# A helical minibinder for a DUF86 protein, edit by edit

The target is a DUF86 domain-containing protein from Thermoprotei, a group of archaea. Its binding site spans several helices and a loop, with hydrophobic side chains interspersed with polar and charged ones.

Target sequence: MAVLDRLFKNLEDVTAKLDEVVEKGYDLNYWRDQMAILHGLQIQAQIVLDILQRLLSNMGMSAEGYKDSVRKLREKGIINDEEEKFLNAVVGFTNIIVHEYSEVNLGTVDEILRNREYRKLFRLVLEIKQRTRDYWDP

The starting binder has 69 residues in three helices: SLKSFLYLLGLAKYAMMASGVREENPGASEEEIDELLDKVFHEAIDEAAEDDEERAMLRKIEEQIKANQ

All structures and effects on binding here are computed, not measured, and may be mistaken. Each round edits the parent, meaning the best design so far, and is compared with it. Edits carry forward only when the variant outranks the parent.

## Round 1: Ser4 to Trp and Ala18 to Thr

With Ser4 changed to Trp and Ala18 to Thr, the modelled interface deteriorates sharply. In the parent's first helix, Ser4 lies against target Glu117, while Ala18 grazes target Ser102 and Val104. Both replacements are larger, so crowding is plausible, but the variant has no reliable placement and neither edit can be singled out.

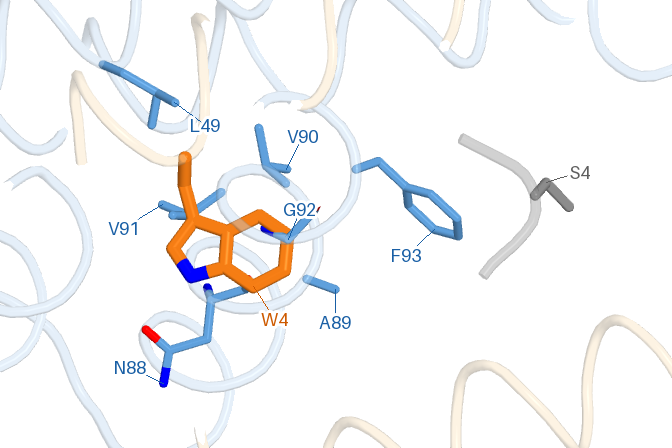
Ser4 to Trp, overlaid on the parent's pose, with the old side chain gray, the new one orange and target residues, including Ala89, Val90 and Phe93, blue. Only one of the repeated predictions is pictured each time, with dashes for its possible hydrogen bonds; the text follows the consensus of the predictions, so the two can differ.

## Round 2: Met16 to Arg and Ser19 to Tyr

Changing Met16 to Arg and Ser19 to Tyr is predicted to be very harmful. These first-helix positions face the target's loop: Met16 touches its Val98 and Glu100, and Ser19 hydrogen-bonds to its backbone at Tyr101. Added charge and bulk may spoil that fit, though the new contacts are uncertain.

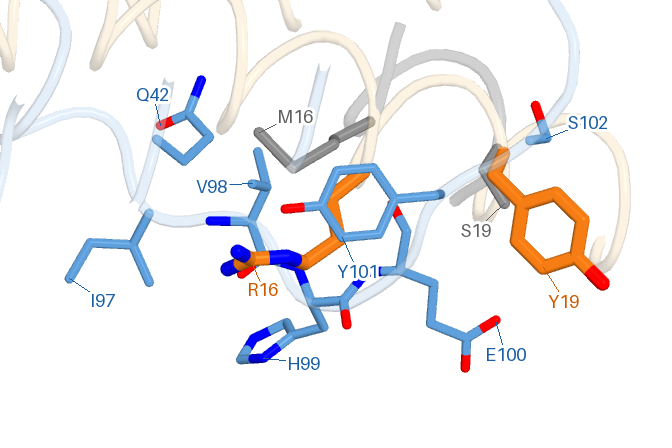
Met16 to Arg and Ser19 to Tyr, overlaid on the parent's pose, with target Gln42, Val98, Glu100 and Tyr101.

## Round 3: Leu11 to Ala and Leu58 to Met

Predicted affinity increases greatly when Leu11 becomes Ala and Leu58 becomes Met. In the first helix, Leu11 rests on target Leu106 and Val109, whereas Ala only skims Thr108 and Val109. In the third, Met58 keeps leucine's partners, target Ala89, Gly92 and Phe93. Elsewhere, binder Leu8 reaches target Tyr118, and binder Ser4 and Ser19 gain hydrogen bonds to target Glu117 and the Ser102 backbone, respectively.

A smaller side chain at one position and a more flexible one at the other may let the binder settle better, but their contributions cannot be separated. Both edits enter the new parent.

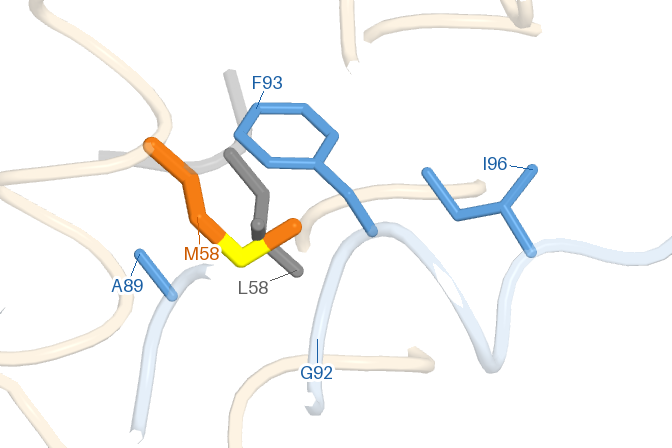
Leu58 to Met, with target Ala89, Gly92, Phe93 and Ile96.

## Round 4: Glu24 to Tyr

The Glu24 to Tyr variant is inferior by the score. Glu24, in the first helix, sits near the similarly negative target Glu100. Tyrosine removes that pairing and meets target Tyr101, which looks attractive. However, binder Glu23 loses a hydrogen bond to target Ser102, a cost that may outweigh the gain.

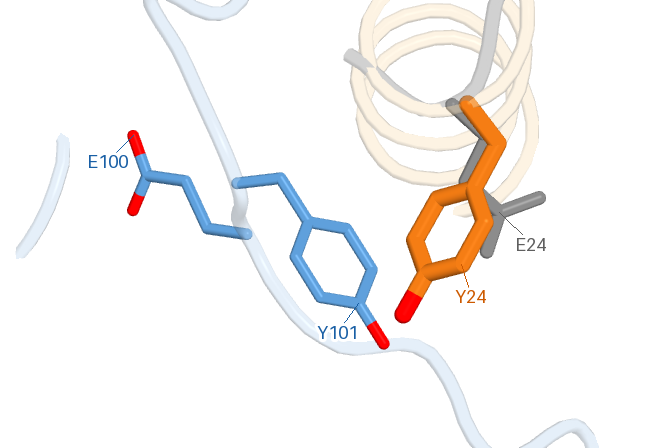
Glu24 to Tyr, with target Glu100 and Tyr101.

## Round 5: Ser1 to Asp

Changing Ser1 to Asp decreases predicted affinity steeply. This N-terminal residue keeps its backbone hydrogen bond to target Lys120 and adds a salt bridge to it. Far along the helix, though, binder Ser19 loses its contact with target Tyr101 and its bond to the Ser102 backbone. A new attraction at one end may shift the helix at the other.

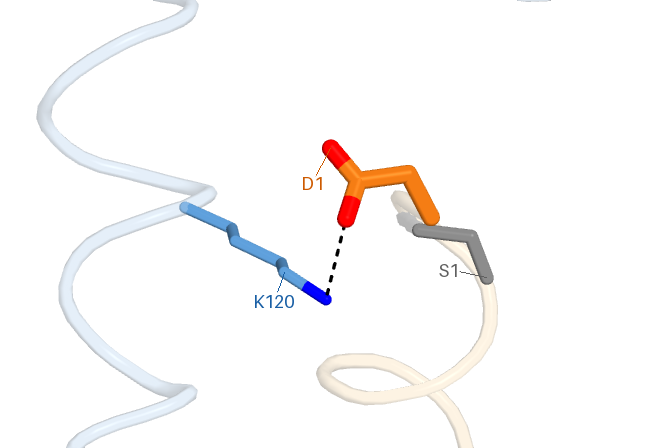
Ser1 to Asp, with target Lys120.

## Round 6: Glu54 to Asp

Shortening Glu54 to Asp is predicted to be strongly harmful. From the third helix, Glu54 forms a salt bridge with target Lys67 and touches Asn88. Aspartate keeps the charge but is one methylene shorter, suggesting that reach matters; it also favors helices less. The variant's pose is too uncertain to confirm either explanation.

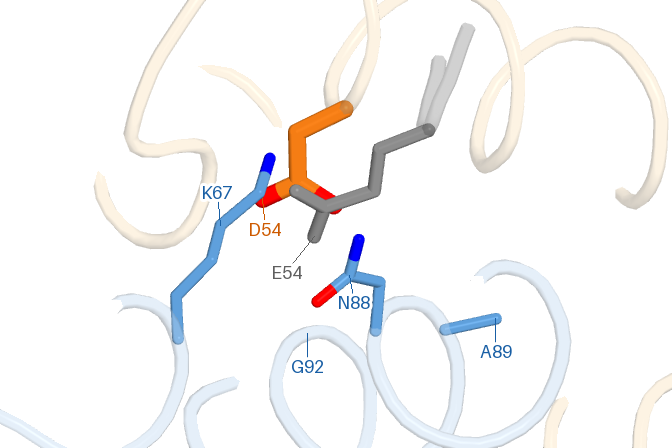
Glu54 to Asp, with target Lys67, Asn88, Ala89 and Gly92.

## Round 7: Ala12 to Met and Glu24 to Lys

The modelled interface deteriorates with Ala12 to Met and Glu24 to Lys. Ala12, in the first helix, makes only glancing contact, while Met reaches target Gln34, Ile37, Leu38 and Val109. Lys24 removes the like-charge pairing with target Glu100 but hardly engages it. Binder Met57 gains contact with target Ala89, while binder Leu8 loses target Tyr118. These mostly favorable-looking changes do not clearly explain the result.

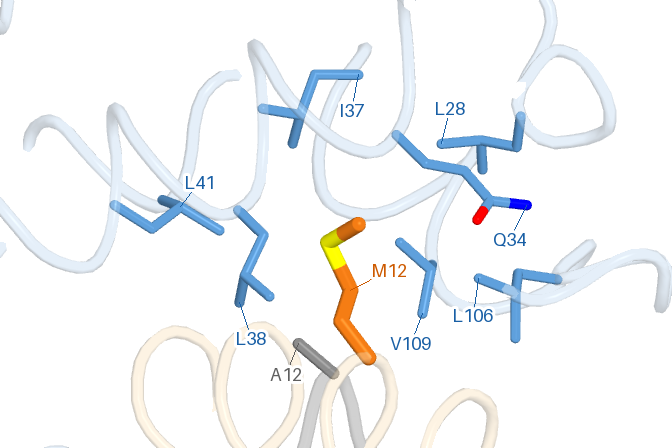
Ala12 to Met, with target Gln34, Ile37, Leu38 and Val109.

## Round 8: Ser19 to Lys and Ala44 to Trp

Together, Ser19 to Lys and Ala44 to Trp are far inferior by the score. Ser19 hydrogen-bonds to the target backbone at Ser102 and Glu103, and Ala44, in the second helix, sits against target Ile96. Either larger replacement might disrupt a close fit, but no dependable pose shows which.

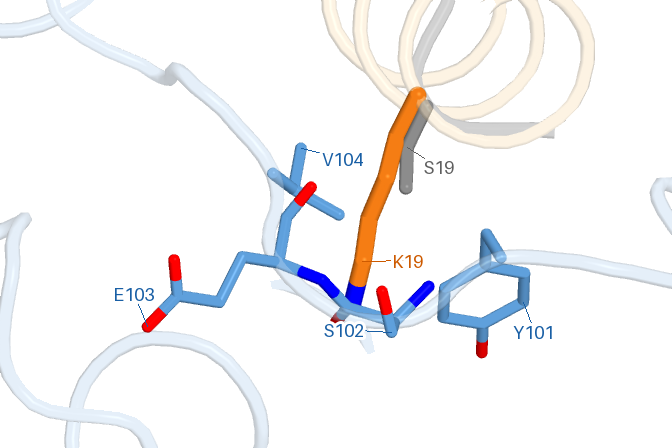
Ser19 to Lys, overlaid on the parent's pose, with target Tyr101 through Val104.

## Round 9: Phe5 to Asp

Predicted affinity decreases sharply when Phe5 becomes Asp. This first-helix ring nestles among target Phe86, Val90, Tyr118 and Leu121. The variant cannot be placed confidently, probably because it gives up hydrophobic packing and brings a charge to a spot where shedding water is costly.

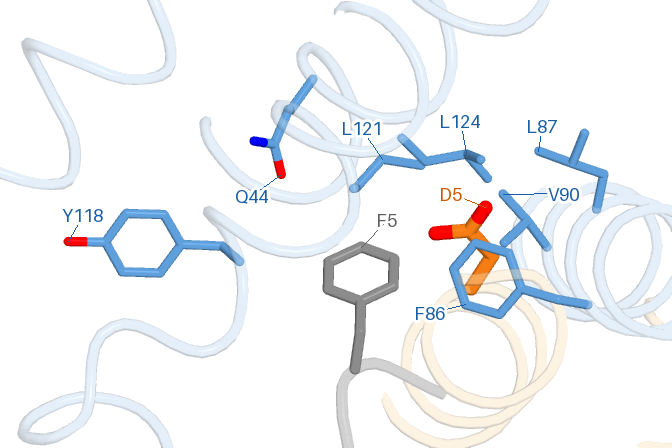
Phe5 to Asp, overlaid on the parent's pose, with target Phe86, Val90, Tyr118 and Leu121.

## Round 10: Ser4 to Glu and Gly10 to Ile

Ser4 to Glu with Gly10 to Ile is predicted to be very harmful. Ser4 hydrogen-bonds to target Glu117 and Lys120, and Gly10, further along the helix, just brushes target Phe93. Glutamate could repel Glu117, or isoleucine could crowd Phe93. Without a trustworthy pose, both remain guesses.

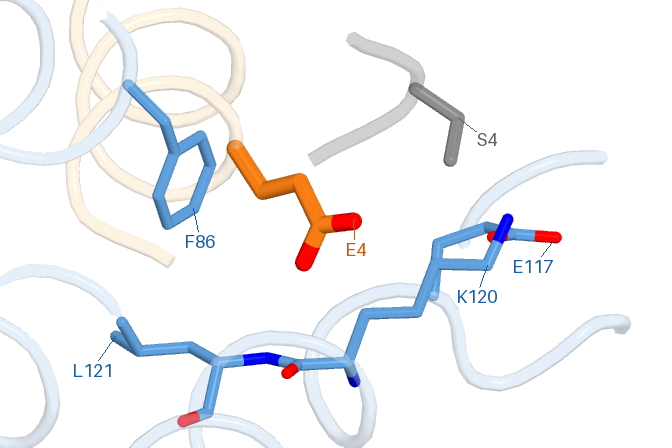
Ser4 to Glu, overlaid on the parent's pose, with target Glu117 and Lys120.

## Round 11: Phe5 to Tyr and Glu24 to Asp

Changing Phe5 to Tyr and Glu24 to Asp makes the modelled interface deteriorate badly. Tyrosine would bring a hydroxyl into the hydrophobic patch around target Val90 and Leu121, while aspartate retains the negative charge near target Glu100. The hydroxyl is a plausible culprit, but the edits are paired and the new contacts unresolved.

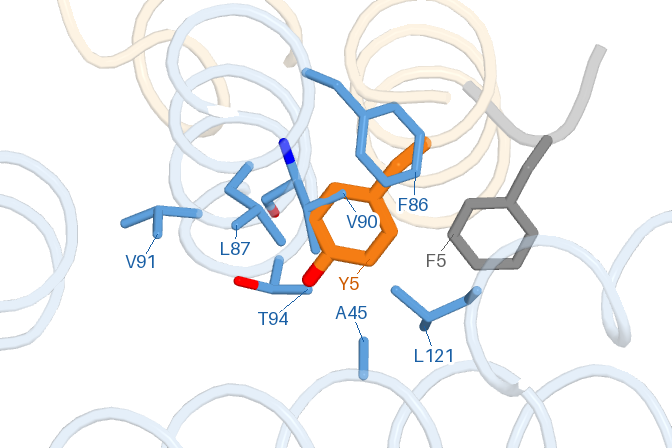
Phe5 to Tyr, overlaid on the parent's pose, with target Phe86, Val90 and Leu121.

## Round 12: Phe5 to Leu and Glu23 to Ser

The variant combining Phe5 to Leu and Glu23 to Ser is markedly inferior by the score. Leucine stays hydrophobic but lacks the ring that meets target Phe86 and Tyr118. Glu23, in the first helix, touches target Tyr101 and hydrogen-bonds to Ser102, which a serine may not reach. Either loss could explain why no clear binding mode emerges.

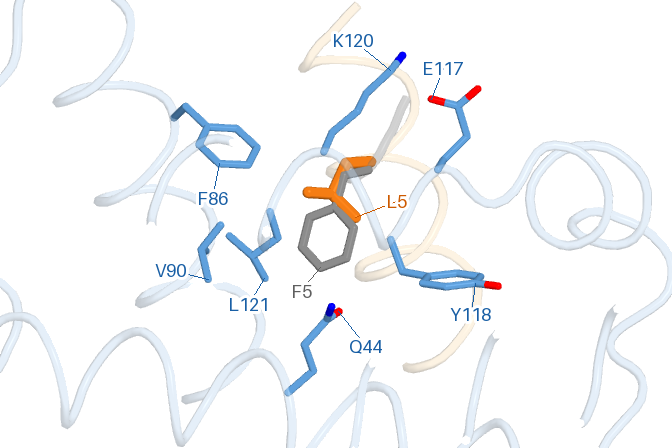
Phe5 to Leu, with target Phe86, Val90, Tyr118 and Leu121.

## Round 13: Phe5 to Pro and Glu50 to Asp

A large decrease in predicted affinity follows Phe5 to Pro and Glu50 to Asp. Proline removes the aromatic ring from the target's hydrophobic patch and may distort the helix. Aspartate shortens a binder loop residue that leans on target Lys67. The pose is uncertain, and the blame cannot be divided.

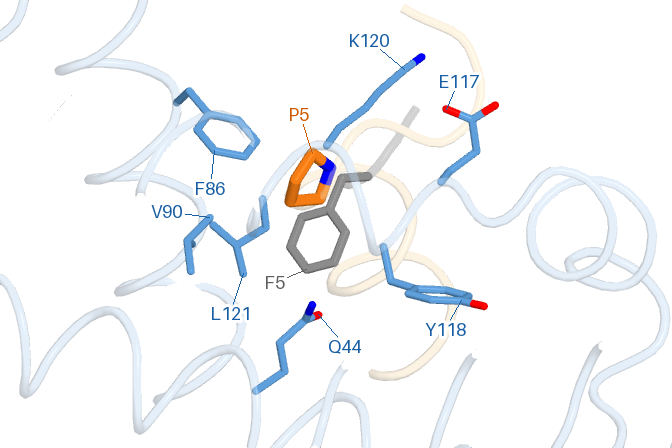
Phe5 to Pro, overlaid on the parent's pose, with target Phe86, Val90, Tyr118 and Leu121.

## Round 14: Ser1 to Tyr

Ser1 to Tyr is predicted to be highly harmful. Serine bonds to target Lys120 through its backbone, as tyrosine in principle could. The parent's contacts therefore do not explain why this variant lacks a reliable placement.

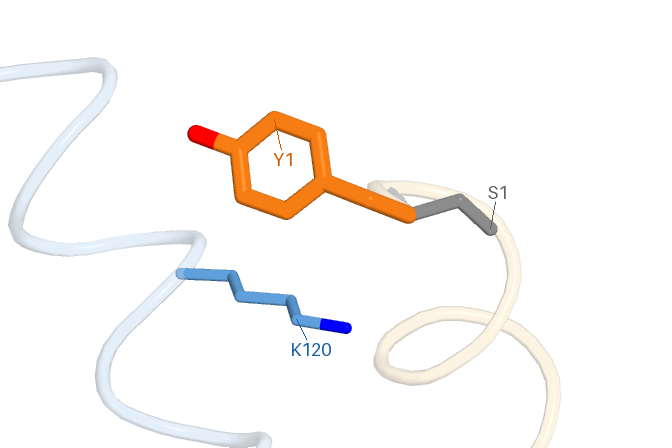
Ser1 to Tyr, with target Lys120.

## Round 15: Lys13 to Met

When Lys13 becomes Met, the modelled interface deteriorates severely. From the middle of the first helix, Lys13 lies against target Ile96 and hydrogen-bonds to its backbone and to target Gln42. Methionine offers a long nonpolar chain but cannot donate these bonds. Although its own contacts are uncertain, the result suggests that lysine's amino group matters.

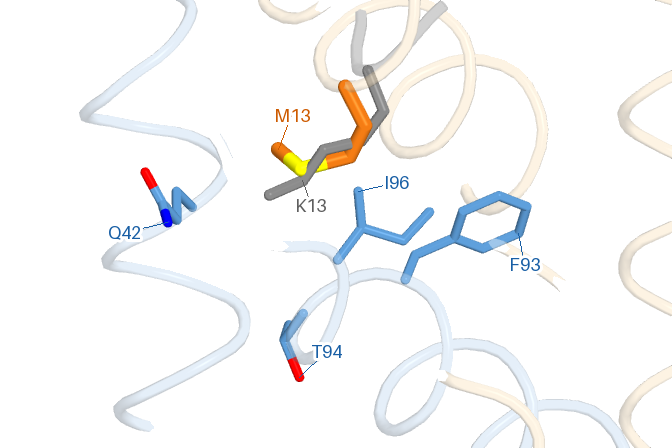
Lys13 to Met, with target Gln42, Phe93, Thr94 and Ile96.

## Round 16: Glu54 to Gln

With Glu54 changed to Gln, the modelled interface improves. The residue gives up its salt bridge to target Lys67 but still touches target Asn88, now also bonding to that residue's backbone and meeting Gly92. Binder Ala48 trades target Gly92 for Asn95 and Ile96, and its backbone hydrogen-bonds to Asn95.

Unlike aspartate, glutamine keeps glutamate's length, and its amide can donate a hydrogen bond. Reach and hydrogen bonding thus seem to count for more than charge here. The edit joins the parent.

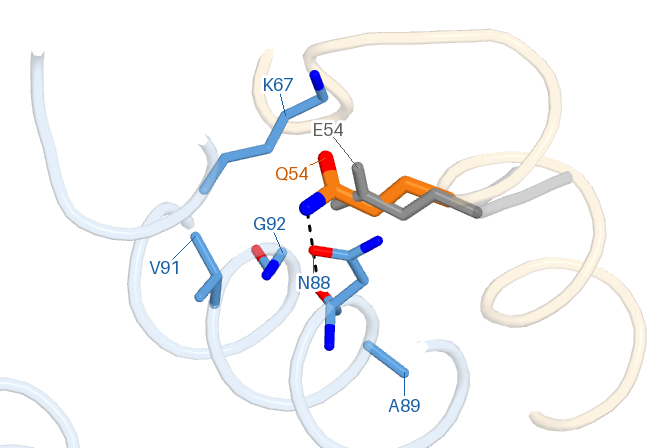
Glu54 to Gln, with target Lys67, Asn88 and Gly92.

## Round 17: Ser1 to Glu and Met16 to Ile

Predicted affinity decreases greatly with Ser1 to Glu and Met16 to Ile. Ser1 bonds to target Lys120, and flexible Met16 fits among target Leu38, Val98 and Tyr101. Glutamate may behave like the aspartate of round 5, or branched isoleucine may fit poorly; the pose is too doubtful to decide.

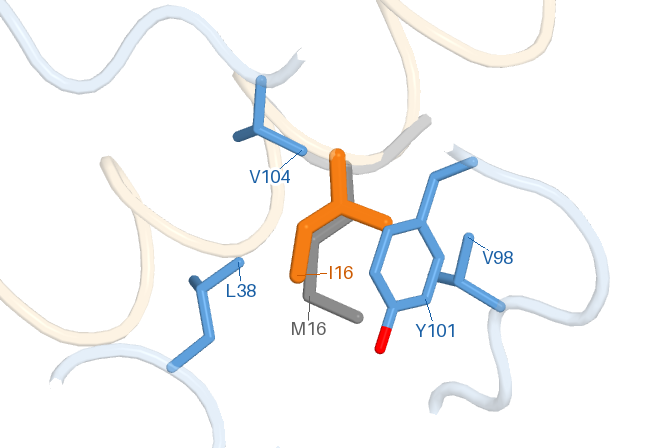
Met16 to Ile, overlaid on the parent's pose, with target Leu38, Val98, Tyr101 and Val104.

## The final design

The best design is that of round 16, which carries Leu11 to Ala, Glu54 to Gln and Leu58 to Met. It is far superior to the start by the score, and its interface is predicted with confidence.

Final sequence: SLKSFLYLLGAAKYAMMASGVREENPGASEEEIDELLDKVFHEAIDEAAEDDEQRAMMRKIEEQIKANQ

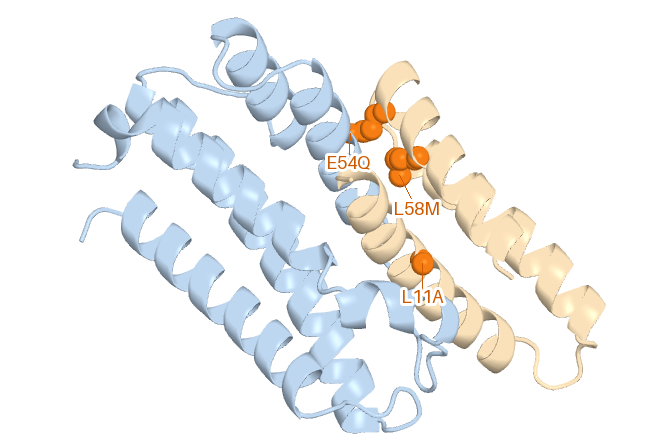
The final complex, with the target pale blue, the binder pale orange and side chains that differ from the start as orange spheres.

## What this target wants

The predictions favor a first helix with a hydrophobic face, formed by Leu2, Phe5, Leu6, Leu8 and Leu9, covering the target around Phe86, Val90 and Tyr118. Phenylalanine appears preferred at position 5, although only Asp is tested there alone. Further along, the favored design has Lys13 and a small Ser19 hydrogen-bonding to the target loop's backbone, with Met16 packed between them. Serines remain at positions 1 and 4, beside target Lys120 and Glu117.

In the third helix, the predictions favor glutamine's length and amide at position 54, and a flexible Met58 against target Phe93 in combination with a small Ala11 in the first helix. They disfavor charge at position 5, removing the amino group at 13, shortening 54, and Asp or Tyr at 1. Enlarging small interface residues also fares poorly, though mostly in paired edits. Extra packing or a new salt bridge is best avoided when it comes at the cost of contacts elsewhere along the first helix.